Biochemist: How does a small protein hold on to a sheet surface that mixes aromatic side chains, charges and exposed backbone? The target is a VOC domain-containing protein from Alphaproteobacteria.

Target: MGTRRAMPVLQVSDVRASAAFYERAGFYCGGQWAEDEDVFFAIVQRGEVTLGLQLLREPLRVNTHWAAYIYVDDAEALRQEFTEAGLSPTEMNRPQHYGCIDFDIRDPDGHLIAFGQSLDPTPGPGLGPNQGKG

Starting minibinder, 77 residues: MRRPIRRTASKKRSPRERIRLYQEERRETAEEIAELVEENPELDDEVREELIHLYAILDALAIIIPIMRRKYGLAAR

Predicted starting complex, target first:
């Protein structure tokens, strides 16, 4: 079976403003759909990841944690890019119990988007039992 | 090159007419995908990137059409 694609759809109060935010995060806004001057849907994409931005004028419900977790090749470099773009990413989270590091950005509506890197290297000659675990 | 950002509908058109225009856009996008693949059997990185973009448009329209039908109280046709 081949892989299939996913499009997380975020409900936003202002589609143009949200698209501009994600463009500062290096996403390309590949389409906006409007009725007259009311843009009600947009797509923003970076690499193989596409996010949908759906207008909702009523009070939004935002997850209390991540709205999406995006895997990236180099989280340190991306975090630096986002810092330089003024996106105020969180400090890098480096959990001791698994081989992922990640950071978050928060969009204008409060959606929290994580960018994470698996640090699981190609296995080399193994050490004995209890490697890296206390 | 990347496609231009699309804007499609005017509220001067009826809701059924606007939905028909979204459906046409989806068909045109699907035709563009088929044509791109036919013309570029090697699927180099530039073509793959354009396909990712075109599929995102196709998927957006598949989401948009039923949302707009529900908003305007229209049955699927």
């Amino acid at each position: 079976m081949g892989t299939r694609r996913a499009m997380p759809v975020l409900q936003v109060s202002d589609v143009r403003a949200s698209a501009a935010f994600y463009e500062r995060a290096g996403f390309y806004c590949g389409g906006q759909w409007a009725e007259d001057e009311d843009v009600f849907f947009a797509i923003v994409q970076r690499g193989e990841v596409t996010l949908g931005l759906q207008l909702l004028r009523e009070p939004l419900r935002v997850n209390t944690h991540w709205a999406a977790y995006i895997y990236v090749d180099d989280a340190e470099a991306l975090r630096q890019e986002f810092t330089e773009a003024g996106l105020s990413p969180t400090e890098m989270n480096r959990p001791q119990h698994y081989g992922c590091i990640d950071f978050d950005i928060r969009d204008p509506d409060g959606h929290l988007i994580a960018f994470g890197q698996s640090l699981d290297p190609t296995p080399g000659p193994g050490l004995g039992p209890n490697q890296g675990k206390g | 090159m990347r496609r231009p950002i699309r804007r499609t509908a005017s509220k001067k058109r009826s809701p059924r007419e606007r939905i028909r225009l979204y459906q046409e856009e989806r068909r045109e996008t699907a035709e563009e995908i088929a044509e791109l693949v036919e013309e570029n059997p090697e699927l180099d990185d530039e073509v793959r990137e354009e396909l990712i973009h075109l599929y995102a448009i196709l998927d957006a329209l598949a989401i948009i059409i039923p949302i707009m039908r529900r908003k305007y109280g229209l049955a699927a046709r």

Structural biologist: It has to cover the greasy parts while finding partners for the polar ones. At the start, the binder's second helix lies over target W33, F40 and F41, while its first helix and N-terminal stretch reach the acidic target residues E35 and D36. All structures and outcomes here are computed, not measured.

Biochemist: Is R6Q+A60V beneficial, detrimental or neutral?

Structural biologist: Detrimental, by prediction. Position 6, in the binder's strand, hardly engages either way. In the second helix, V60 keeps alanine's contacts with target W33 and F41, but neighbouring L61 loses W33. The branched side chain may crowd the helix.

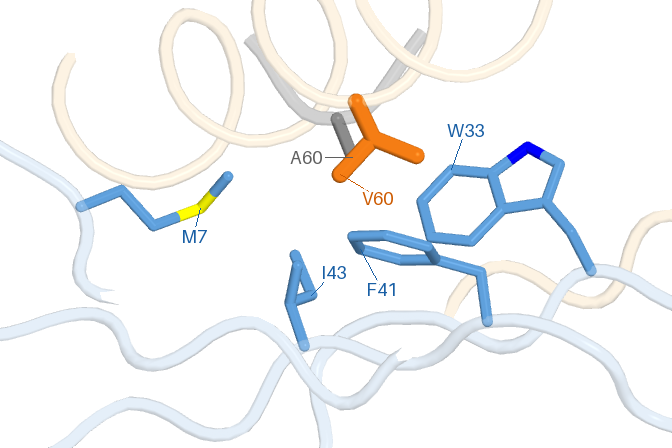
A60V beside target W33 and F41, with the old side chain gray, the new one orange and target residues blue. In every panel, a dashed line is a polar contact in that particular model; the discussion ignores those that don't recur across predictions.

Biochemist: Would I52A+I57K lose grip?

Structural biologist: Yes, its modelled grip loosens. Both sit in the second helix. A52 trades packing on target E48 for a backbone hydrogen bond to target Q45. K57 still meets target W33, but probably pays for bringing a charge into a greasy patch.

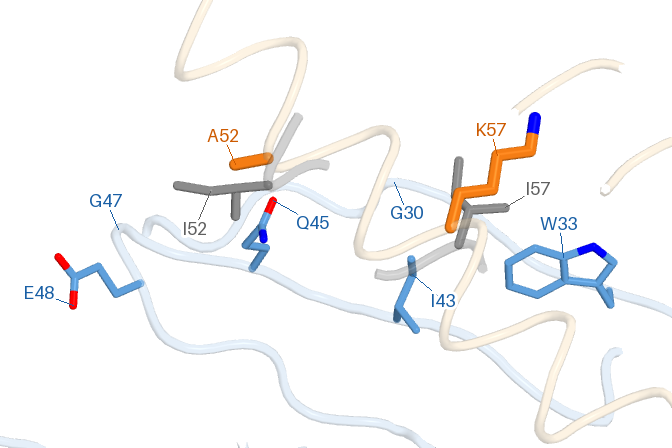
I52A+I57K with target W33, Q45 and E48.

Biochemist: What affinity shift is expected for R2M+E25K+Y72L?

Structural biologist: A large predicted decrease. R2, in the N-terminal loop, stops packing on target Y28. Two hydrogen bonds also go: first-helix E25 to target W33, and second-helix Y72 to target E35. None of the replacements finds a steady partner.

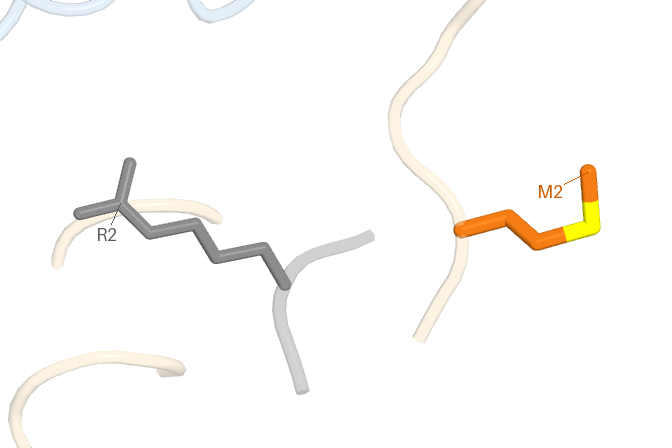
R2M, with the old binder laid onto the new pose and no target residue near enough to draw.

Biochemist: How would you label K11A+I64L+I67T?

Structural biologist: Detrimental in the model. Loop residue 11 loses its backbone hydrogen bond to target D36, and T67 loses a marginal contact. L64 retains all three target aromatics, yet nearby I63 leaves target F41, so side-chain shape may matter here.

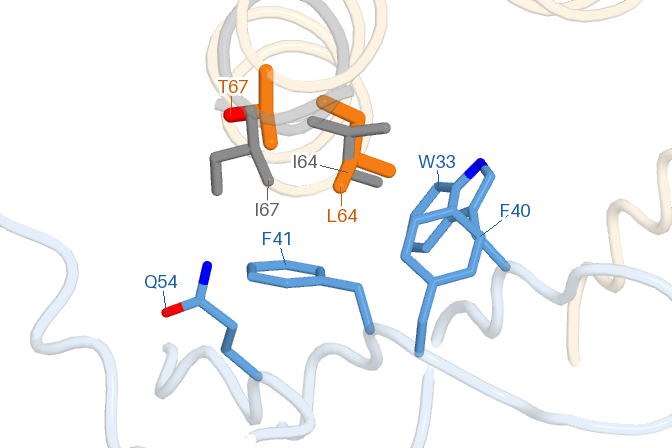
I64L+I67T with target W33, F40, F41 and Q54.

Biochemist: Does R3L+D59A+A60S loosen the hold?

Structural biologist: Yes, it is predicted to. L3 keeps its backbone bond to target Y28. In the second helix, A59 cannot form aspartate's salt bridge to target R5, and S60 sets a hydroxyl against target W33 and F41. Either could be costly.

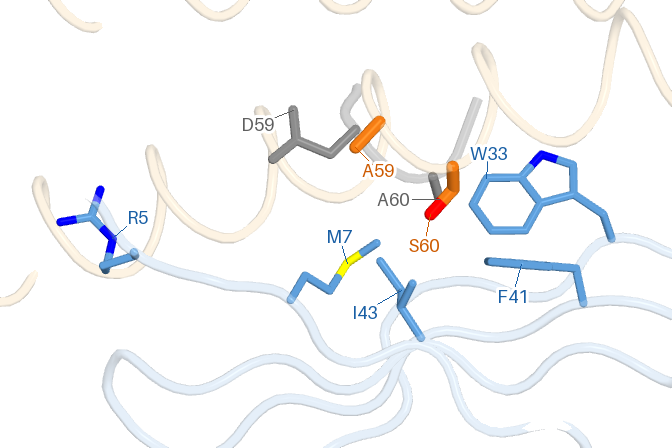
D59A+A60S with target R5, W33 and F41.

Biochemist: What happens to affinity with A56I+I57T?

Structural biologist: It is expected to fall sharply. The bulkier residue 56 shifts from target T50 to I43 and Q45, while the smaller, polar T57 only grazes target W33. That suggests the helix sits less snugly.

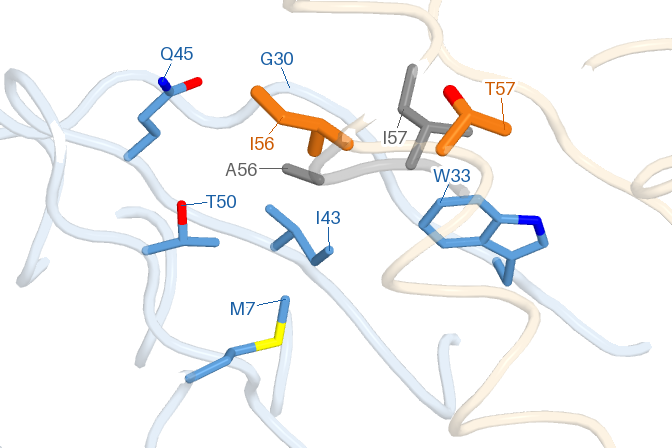
A56I+I57T with target W33, I43, Q45 and T50.

Biochemist: Which label fits I5L+M68L?

Structural biologist: Neutral, as computed. Loop residue 5 gives up most of its packing on target G31 and Q32, while L68, late in the second helix, covers target E35 and F40 as methionine does. The starting design remains the current lead.

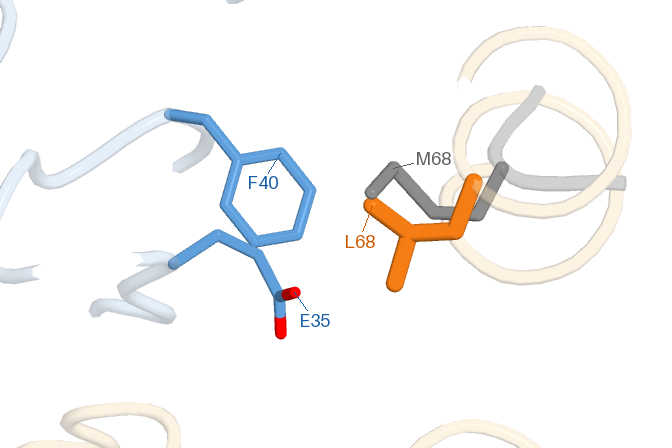
M68L with target E35 and F40.

Biochemist: Would S10T+H53Q lose grip?

Structural biologist: No, its predicted grip tightens, and it becomes the current lead. Strand residue 10 exchanges a hydrogen bond to target D36 for backbone pairing with target A34, and binder R6 now pairs with target G30 and Q32. In the second helix, Q53 only brushes target Y28 and Q45, where histidine packs and hydrogen-bonds. Threonine favors strands and may help the binder extend the target's sheet, though neither change is tested alone.

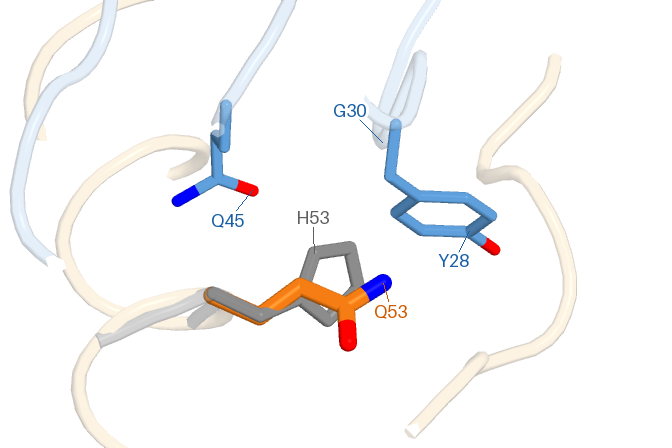
H53Q with target Y28, G30 and Q45.

Biochemist: From that lead, what is the expected affinity shift for R6F+K12G?

Structural biologist: A predicted decrease. F6 packs on target Q32 but loses arginine's backbone pairing, and G12, in the following loop, loses a backbone bond to target D36. Side-chain packing seems a poor substitute for those bonds.

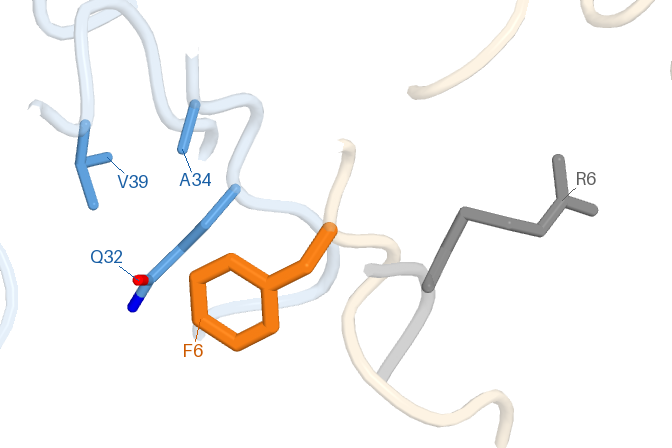
R6F near target Q32 and A34, with the old binder laid onto the new pose.

Biochemist: Does I5P+R6F+I67L help, hurt or neither?

Structural biologist: It hurts, the model says. L67 gains packing on target Q54, but residue 5 leaves target Y28 and C29, and residue 6 unpairs from target G30 and Q32. The start of the strand appears to peel away.

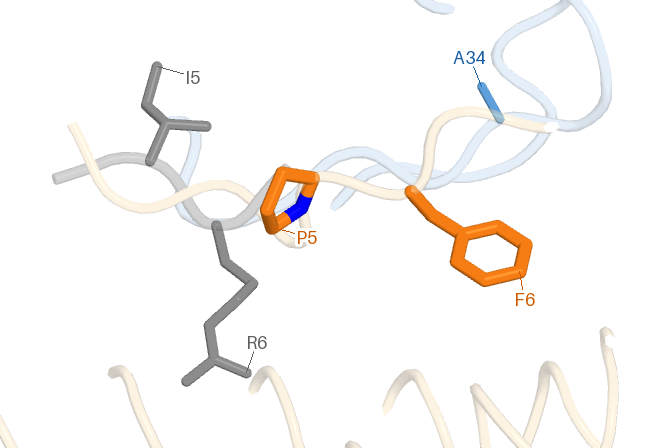
I5P+R6F near target A34, with the old binder laid onto the new pose.

Biochemist: Would K11R+I57K weaken the hold?

Structural biologist: Yes, greatly, by prediction. R11 loses lysine's packing on target D36, and the N-terminal loop releases target Y28. K57 still touches target W33, but both mutants carrying it fare worse, consistent with an unwelcome charge.

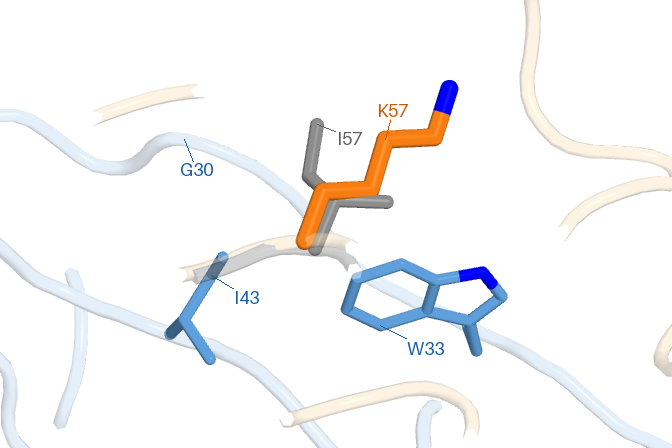
I57K with target G30, W33 and I43.

Biochemist: How should affinity respond to R3Q+T8P+A60K?

Structural biologist: With a large predicted drop. No reliable pose emerges, so the new contacts are unknown. In the current lead, strand residue T8 pairs with target Q32 and A34, and proline lacks the backbone NH for that. Lysine also seems too long and charged for alanine's place against target W33 and F41.

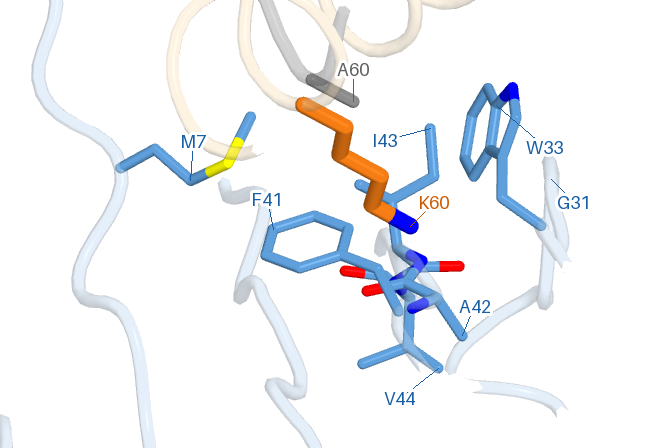
A60K near target W33, F41 and I43, with the mutant laid onto the earlier design's pose.

Biochemist: What label does E25I+Q53G+D59M get?

Structural biologist: Strongly detrimental, as modelled. G53 makes a backbone bond to target Q45 and M59 packs on target M7. However, the hydrogen bond to target W33 and the salt bridge to target R5 vanish with the two carboxylates, and binder T8 unpairs.

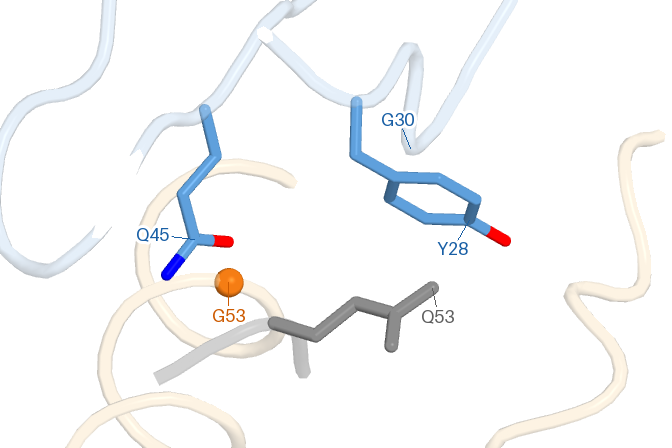
Q53G with target Y28, G30 and Q45.

Biochemist: Does I64Y+Y72A cost any grip?

Structural biologist: Yes, much of its predicted grip. Isoleucine 64 touches target W33, F40 and F41, whereas tyrosine reaches only F40, perhaps fitting poorly. Target E35 also loses hydrogen bonds from binder positions 72 and 22.

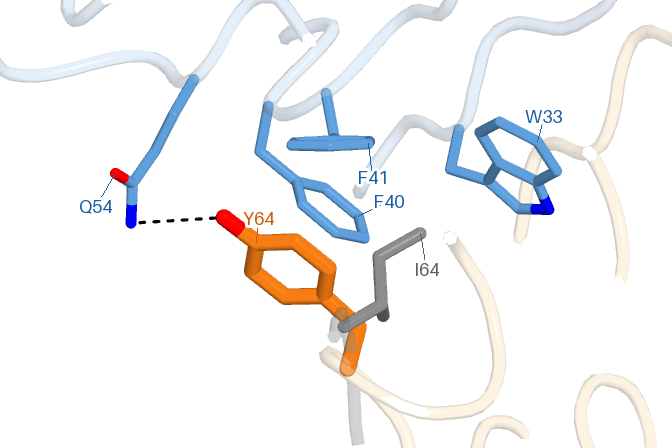
I64Y with target W33, F40 and F41.

Biochemist: And the affinity of I5E+K11L+L61M?

Structural biologist: A steep decrease is expected. M61 keeps leucine's contact with target W33, but E5 leaves target Y28 and C29, and L11 scarcely reaches target D36. Binder R6 and T8 lose backbone bonds too, so the loop changes may unsettle the strand between them.

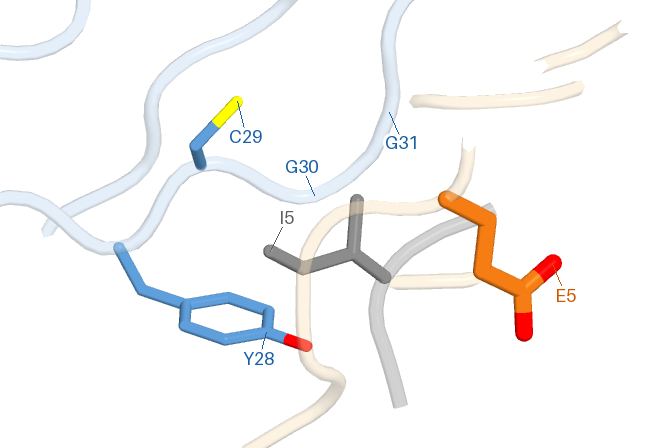
I5E with target Y28, C29, G30 and G31.

Biochemist: How do you classify T8M+D59L?

Structural biologist: Very detrimental, by prediction. M8 still meets target Q32 and W33, but both it and binder T10 unpair from target A34. L59 trades the salt bridge for packing on target M7. Every mutant lacking D59 fares worse, though each carries other changes.

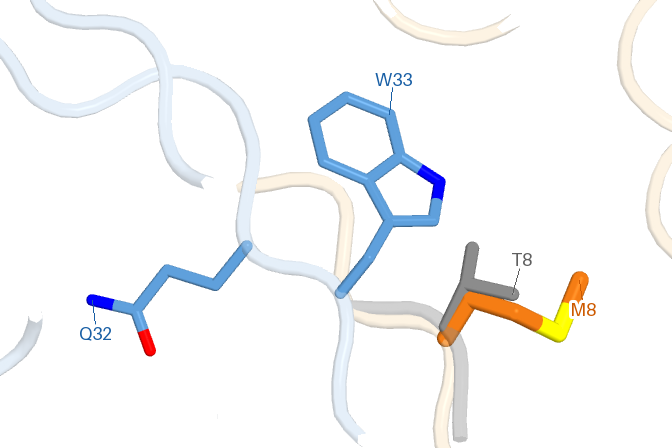
T8M with target Q32 and W33.

Biochemist: Would R7F+A56F+I63F lose grip?

Structural biologist: Yes, its computed grip loosens greatly. Strand residue 7 swaps a hydrogen bond to target Q32 for packing. F56 leaves target Q45 and reaches R5 and M7, while F63 adds target V9 and Q54. The wider contacts don't explain the loss, although the rings may crowd the helix.

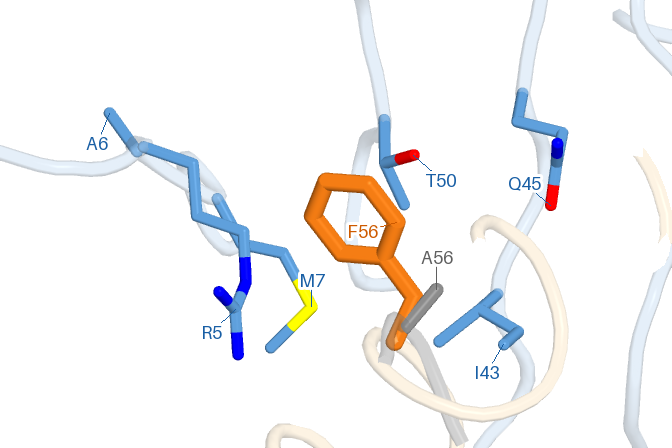
A56F with target R5, M7, Q45 and T50.

Biochemist: What affinity shift is expected for P4K+I5P+M68K?

Structural biologist: A predicted increase, making it the current lead. K68 keeps methionine's packing on target F40 and forms a salt bridge to target E35, as binder K71 loses one. Lysine suits this spot, offering a greasy stem and a charged tip. Residue 4 hardly engages either way, while P5 gives up a backbone bond and packs on target Y28 and G30. Proline makes no steady contact in the earlier mutant with R6F, so context seems to matter.

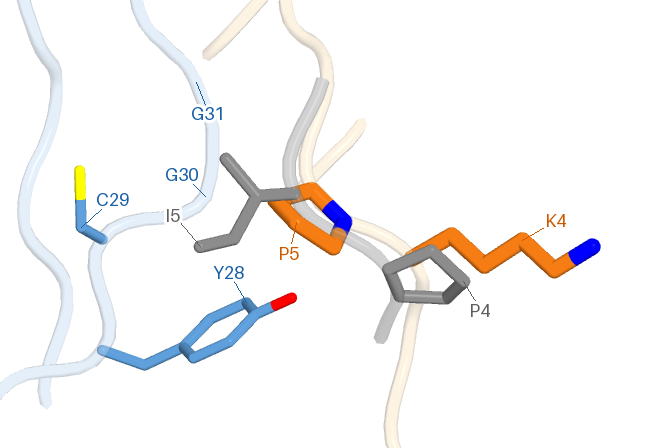
P4K+I5P with target Y28, C29, G30 and G31.

Biochemist: Which design is best overall?

Structural biologist: That one, carrying S10T+H53Q and P4K+I5P+M68K. It is predicted to bind far better than the start, with a confidently modelled interface.

Final sequence: MRRKPRRTATKKRSPRERIRLYQEERRETAEEIAELVEENPELDDEVREELIQLYAILDALAIIIPIKRRKYGLAAR

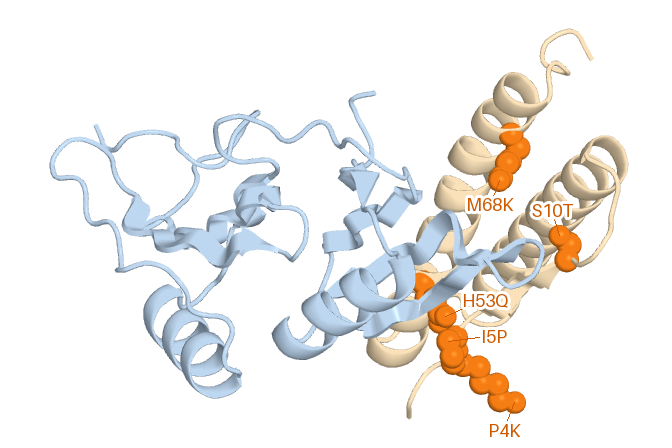
The final complex, with the target pale blue, the binder pale orange and side chains that differ from the start as orange spheres.

Biochemist: So what does this target want from a binder?

Structural biologist: The predictions favor a strand, with R6, T8 and T10, paired along the target's backbone from G30 to D36. They favor a helix that covers the target's W33, F40 and F41 patch with aliphatic I57, L61, I63 and I64, and keeps small alanines at 56 and 60. Around that, they favor matched polar partners: binder D59 for target R5, binder E25 for target W33, and binder R18, Y22, K68 and Y72 for target E35.

Since the changes come in groups, single-position lessons are inferences. Still, the predictions argue against bulk at 56 or 60, a ring at 64, lysine at 57, removing the carboxylates at 25 and 59, and disrupting the strand's backbone pairing.